# Mutations in a minibinder against Bacteroides 1,4-dihydroxy-2-naphthoyl-CoA hydrolase

Target sequence: MGNLGIQYTYASSGRIEAVMPVDKRTRQPFGILHGGATLALAETVAGMGSILICEPDEIIVGMQVSGNHLSSAHEGDTVRAVGTIIHKGRSSHVWNVDVFTSTDKLISSIRVVNSVLKKK

Starting binder: MNKSVTFTVTADENGKVTIDGKVSPTEDDGNNTTTMRVSPNTYTITIVKRRFRDMSKAEVMAYGRRLVESIVDYLKEHSSFAQ

Predicted structure:
Amino acid sequence: MGNLGIQYTYASSGRIEAVMPVDKRTRQPFGILHGGATLALAETVAGMGSILICEPDEIIVGMQVSGNHLSSAHEGDTVRAVGTIIHKGRSSHVWNVDVFTSTDKLISSIRVVNSVLKKK
Amino acid sequence: MNKSVTFTVTADENGKVTIDGKVSPTEDDGNNTTTMRVSPNTYTITIVKRRFRDMSKAEVMAYGRRLVESIVDYLKEHSSFAQ
């Protein structure tokens, strides 16, 4: 997961944007972006977003990732993820992460739930 | 007047990470914002918190450094930073 070519392009409390290339690391054999790679992108984006809003003595643990793959992205493209916080609770964060092609076609809409825990 | 702390996070060609911080006064009310500007080997992270008004510069620096260290750890594990 660490070297999928993910690069952050914007970050603030409650909103994160990142890009990820569609290449051999992220594609299926037929040149279409793997749905699992899209979920990994969403988890990574939501994780960064939660870290930015947490206290230094807190850690973020992923609880759930679910969503819909609505269209395809093809090898050679670079997809863009936009994460927006929906719920900022005391012990949980809920993020929506929408993923777009370079031409702004929505290909996935993903919900990520993170738990917030205190460091021991 | 409130305080902000800005960290410049830089990775060299060997992946060594440097974190340099500076506390500055700010008119920003601080509605608890953290922003990050990105370039290939440099992240600039600015933190403003309402609670910083009641903290010393040293306390703000220590608070900010701990948060930025968590961000750097995450970037190393989940992005191309410092690779």

All structures and binding effects described here are computational predictions rather than experimental measurements.

## Helix 2 and the adjoining strand

The first design changes Y to H at position 63 and L to Q at position 67, both in binder helix 2, and is predicted to be neutral. H63 still touches target P56 but loses the tyrosine's hydrogen bond to target E55. Q67 replaces a leucine that only grazes the surface and bonds to the backbone of target L52. Loss and gain may cancel, and the starting binder remains the parent.

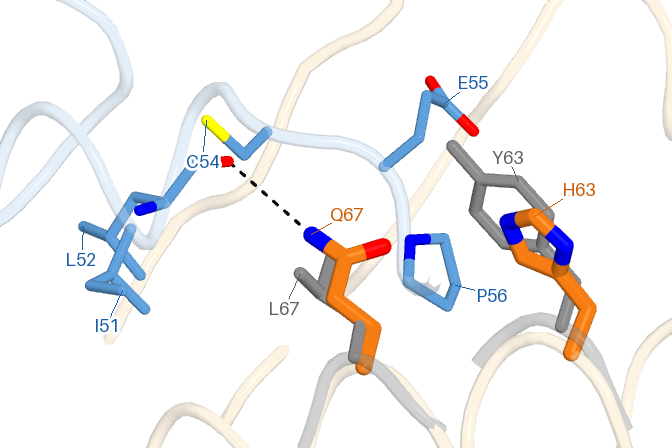
Y to H at position 63 and L to Q at position 67 near target L52, E55 and P56, with old side chains gray, new ones orange and target residues blue. Dashes in these pictures mark polar contacts in a single prediction; some don't hold up in repeat predictions, and the text doesn't count them.

With L to K at position 67 alone, predicted affinity rises. The lysine rests against target L52 and hydrogen bonds to the backbone of target I51, L52 and C54, while binder K49 gains a salt bridge to target E55. A target helix ends here, and its exposed carbonyl oxygens probably suit a positively charged donor. This design becomes the parent.

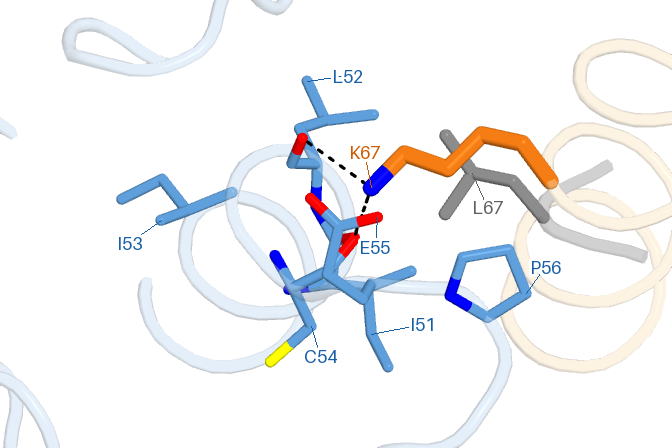
L to K at position 67, beside target I51, L52 and C54.

Combining R to K at position 37, in strand 3, with Y to V at position 74, in helix 2, ranks worse and is dropped. K37 loses the arginine's hydrogen bond to target Q7. V74 still meets target M48 and I51, but gives up the tyrosine's contact with G47 and its bond to the T44 backbone. Either shorter side chain could be responsible.

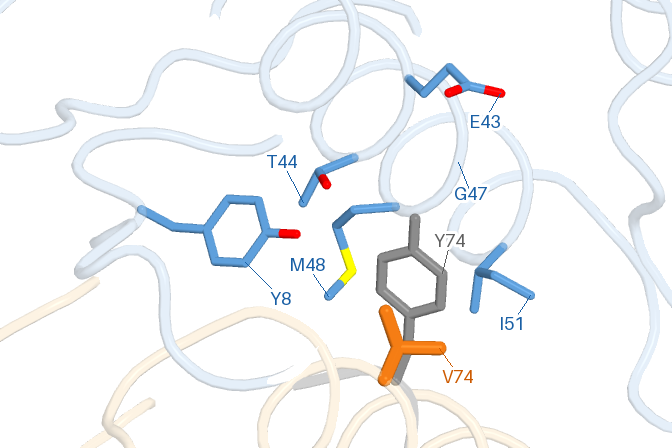
Y to V at position 74, over target T44, G47, M48 and I51.

N to Q at position 32, in strand 3, together with K to E at position 67 is computed to be strongly unfavorable, so the parent stands. In the parent, N32 bonds to target S13 and K67 to the end of the target helix. The variant cannot be placed reliably, leaving its contacts unknown. Glutamate would be expected to repel the carbonyls that lysine engages, although its effect is not isolated.

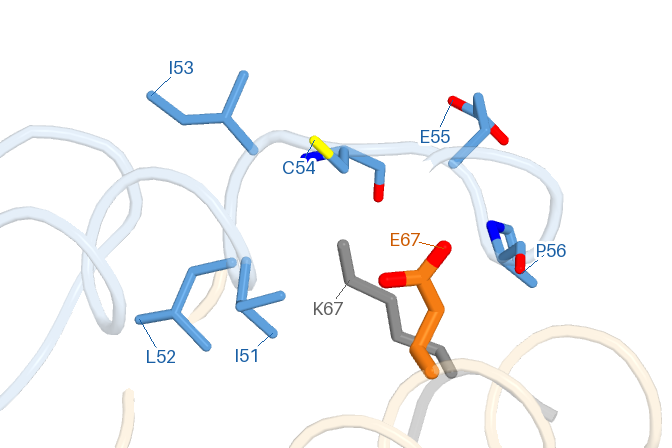
K to E at position 67, overlaid on the parent's pose near target I51, L52 and C54.

## Strand 3 and the flanking helices

T to V at position 35, in strand 3, is predicted to be beneficial and is carried forward. The backbone hydrogen bond to target A11 persists, while the side chain trades contact with target M48 for A11 and L52. Binder R37 also gains a backbone bond to target T9, and binder S80 meets target G5. Replacing a hydroxyl with a methyl plausibly seats the strand better on this nonpolar patch.

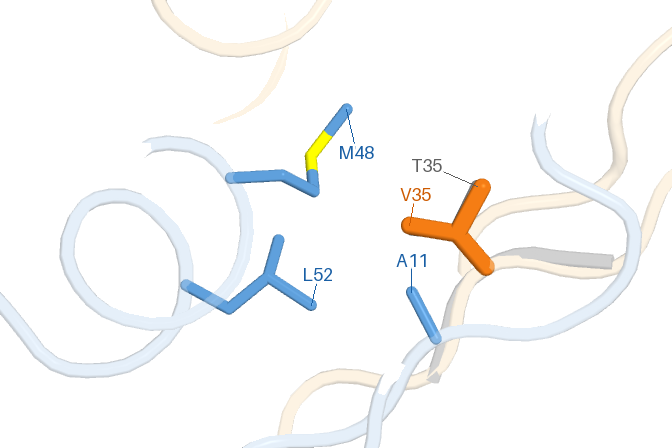
T to V at position 35, with target A11, M48 and L52.

Changing R to Y at position 51, in helix 1, leaves predicted affinity about the same and is not retained. A hydrogen bond to target E55 replaces the salt bridge, while binder Y63 loses its close fit against E55 and binder S80 its bond to target Q7. The positive charge here appears dispensable.

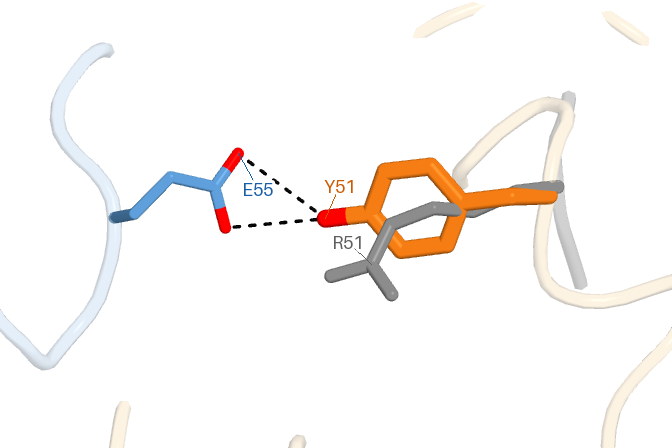
R to Y at position 51, facing target E55.

A design with V to A at position 9, in strand 1, and N to D at position 32 ranks better and becomes the parent. Neither residue at binder position 9 touches the target consistently, and D32 hydrogen bonds to target S13 just as the asparagine does. The contacts do not explain the gain.

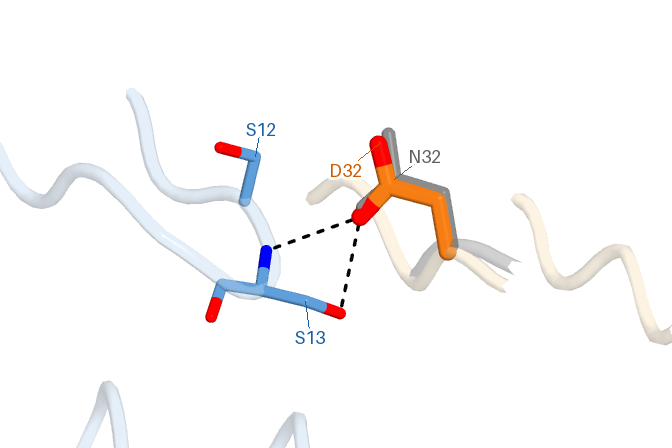
N to D at position 32, next to target S12 and S13.

When Y to S at position 74 accompanies S to D at position 79, in the loop after helix 2, predicted affinity falls. The tyrosine covers target T44, G47, M48 and I51, whereas serine reaches only M48. Binder residue 79 leaves target Y8 and bonds to target N3, and strand 3 loses contacts with target Y8 and Y10. Removing the ring is a plausible cost, though not separable from the other mutation. Neither is kept.

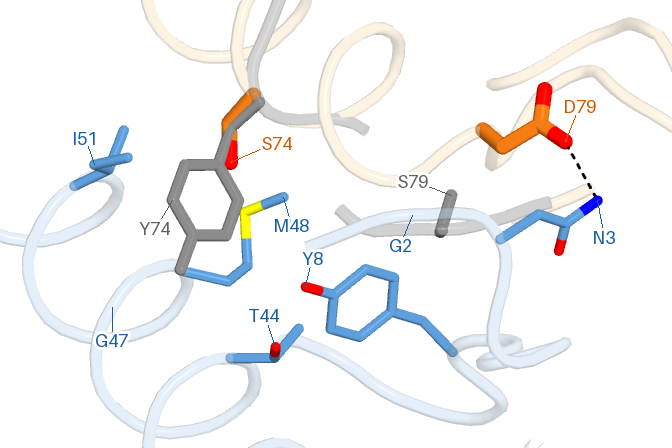
Y to S at position 74 and S to D at position 79, with target N3, Y8, T44 and M48.

D to V at position 32 plus V to I at position 35 is predicted to be strongly deleterious and is discarded. V32 lacks a polar side chain and loses the hydrogen bonds to target S13. I35 preserves the valine's contacts and adds target M48, but neighboring binder residues lose contacts with target Y8 and Y10. The missing polar anchor, the added bulk or both may unsettle the strand.

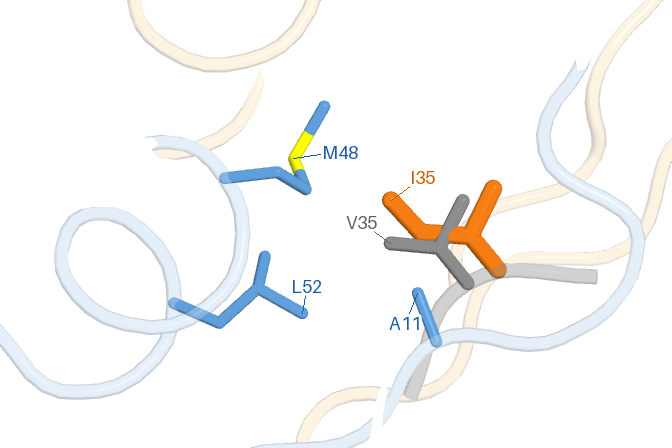
V to I at position 35, among target A11, M48 and L52.

The single mutation R to N at position 37 is computed to be unfavorable, and the parent is unchanged. Asparagine still bonds to target Q7, but loses contact with target Y8 and T9, including the backbone bond to T9. This suggests that a bond to Q7 cannot make up for poorer strand pairing.

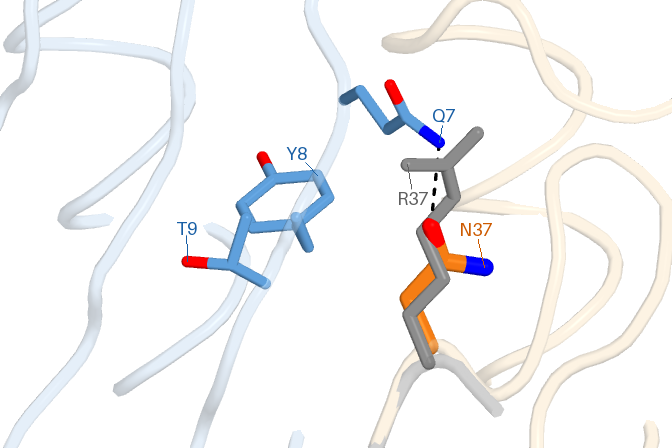
R to N at position 37, opposite target Q7, Y8 and T9.

R to E at position 51 ranks about level with the parent and is not adopted. The salt bridge to target E55 disappears, and the glutamate finds no lasting partner. As with tyrosine at this position, the result implies that the bridge contributes little.

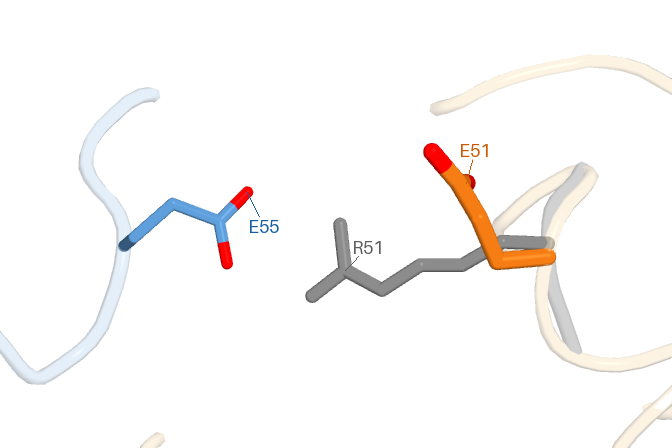
R to E at position 51, with target E55.

Shortening I to V at position 71, in helix 2, is predicted to be neutral, so isoleucine stays. Both side chains lie against target L52, and the extra carbon seems unnecessary for that hydrophobic contact.

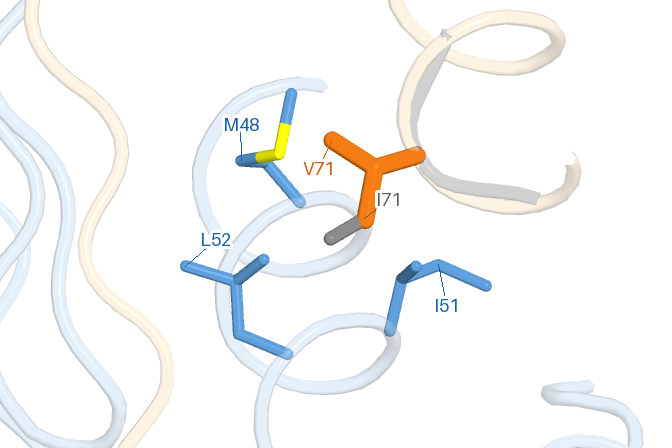
I to V at position 71, near target M48, I51 and L52.

With R to L at position 37 and S to V at position 70, in helix 2, predicted affinity rises, and both mutations enter the parent. L37 gives up the hydrogen bond to target Q7 but lies across Q7 and T9 and, unlike asparagine, preserves the backbone bond to T9. V70 brushes target I51 and P56, whereas serine makes no steady contact. Either added nonpolar surface may help, and the credit cannot be divided.

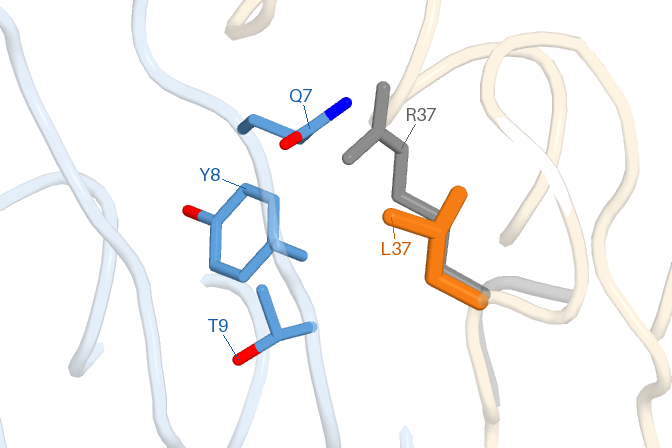
R to L at position 37, alongside target Q7, Y8 and T9.

## The loops and nearby interface positions

K to E at position 49, in a binder loop, is computed to make little difference and is not kept. A like charge near target E55 replaces the salt bridge, and binder Y63 and K67 shed some contacts, including the K67 bond to target I51. As at position 51, charge pairing with E55 seems unimportant, perhaps because water screens it.

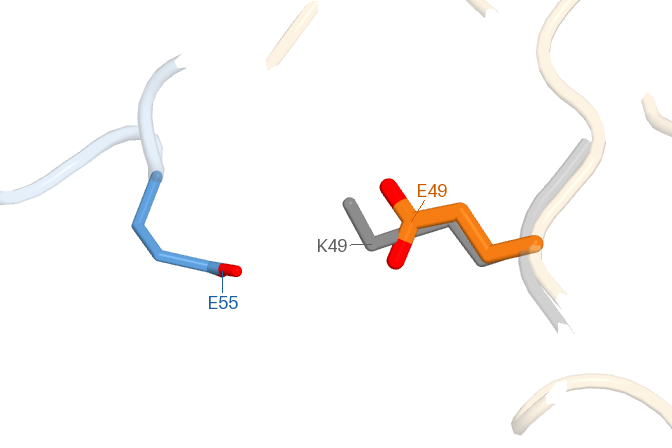
K to E at position 49, near target E55.

Reverting D to N at position 32 ranks about the same, and the parent keeps aspartate. Both residues bond to the side chain and backbone of target S13, so the charge appears unnecessary. The earlier gain may therefore owe more to alanine at binder position 9, although the surrounding sequence has since changed.

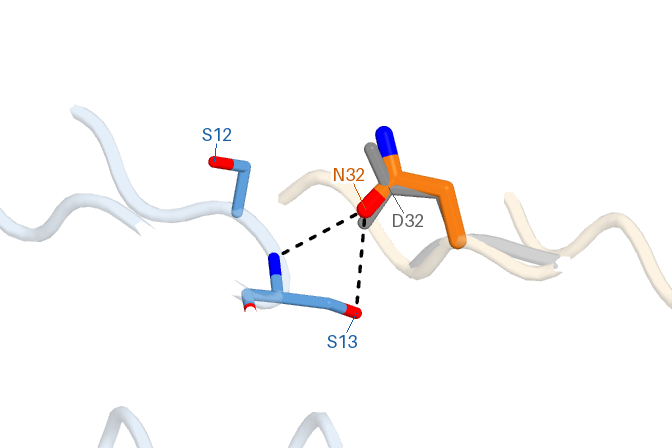
D to N at position 32, beside target S12 and S13.

T to L at position 33, in strand 3, combined with S to M at position 80, in the terminal loop, ranks far worse and is rejected. L33 still touches target L52 but loses its backbone bonds to target S13. M80 leans on target I6 and Y8 in place of the serine's hydrogen bonds to the I6 backbone. Binder L37 also loses its bond to target T9. The larger side chains may obstruct close backbone approach, but neither is tested alone.

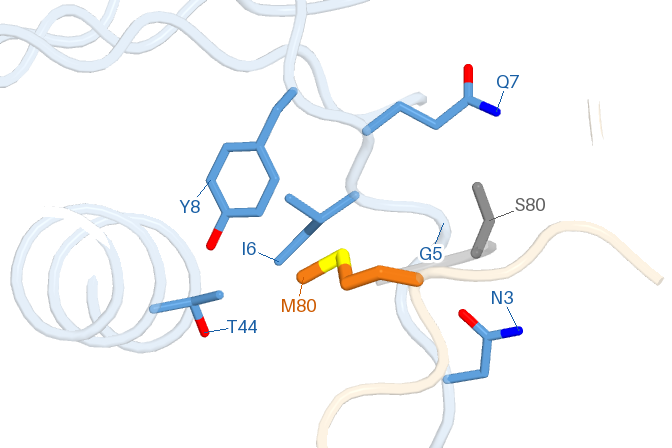
S to M at position 80, with target G5, I6 and Y8.

For K to S at position 49 with L to Y at position 75, in helix 2, predicted affinity falls sharply, and neither mutation is kept. S49 loses the salt bridge to target E55. Y75 contacts target Y8 and M48 as leucine does, yet binder L37 loses its hold on target Q7 and T9. Because charge reversal at position 49 is tolerated, the likelier cause is the bulkier tyrosine displacing the strand.

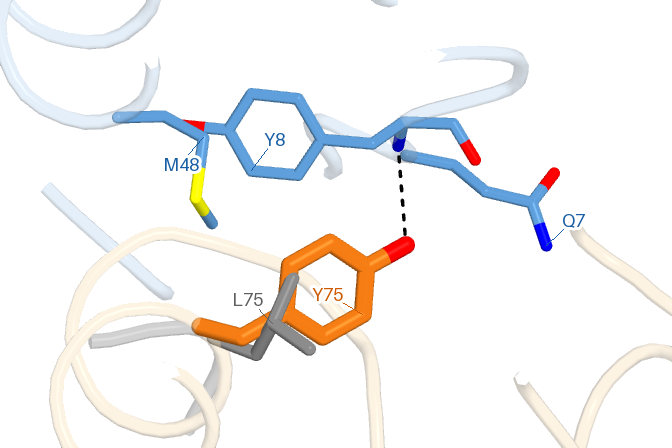
L to Y at position 75, with target Q7, Y8 and M48.

## The whole interface

The best design carries V to A at position 9, N to D at position 32, T to V at position 35, R to L at position 37, L to K at position 67 and S to V at position 70. It ranks far better than the starting binder, and its interface is predicted with confidence.

Final binder: MNKSVTFTATADENGKVTIDGKVSPTEDDGNDTTVMLVSPNTYTITIVKRRFRDMSKAEVMAYGRRKVEVIVDYLKEHSSFAQ

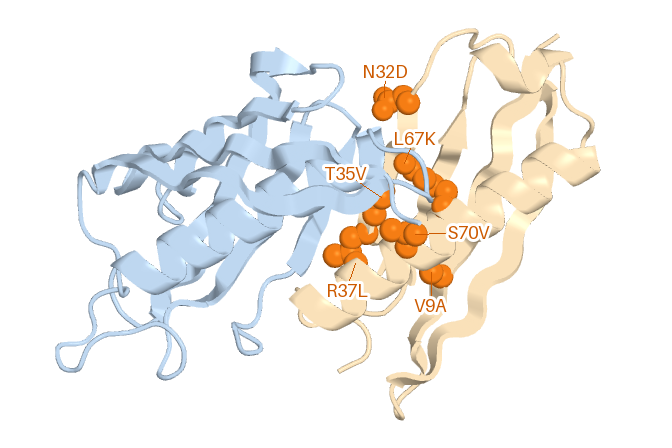
The final complex, with the target pale blue, the binder pale orange and side chains that differ from the start as orange spheres.

The predictions favor a binder strand whose backbone pairs with target T9, A11 and S13. Along it, they support D or N at position 32, valine at 35 and a residue at 37, such as leucine, that preserves the pairing. Against the target helix, they favor lysine at binder position 67 for the exposed carbonyls and accept I or V at 71. Evidence from paired mutations also supports keeping the binder's aromatic Y74, aliphatic L75 and small, polar T33 and S80, along with A9 and V70.

Charge at binder positions 49 and 51 has little predicted effect when either is changed alone. The changes to avoid are asparagine at 37 and, less certainly because they come in pairs, an acid at 67, a small residue at 74, a nonpolar one at 32 and extra bulk at 33, 35, 75 or 80.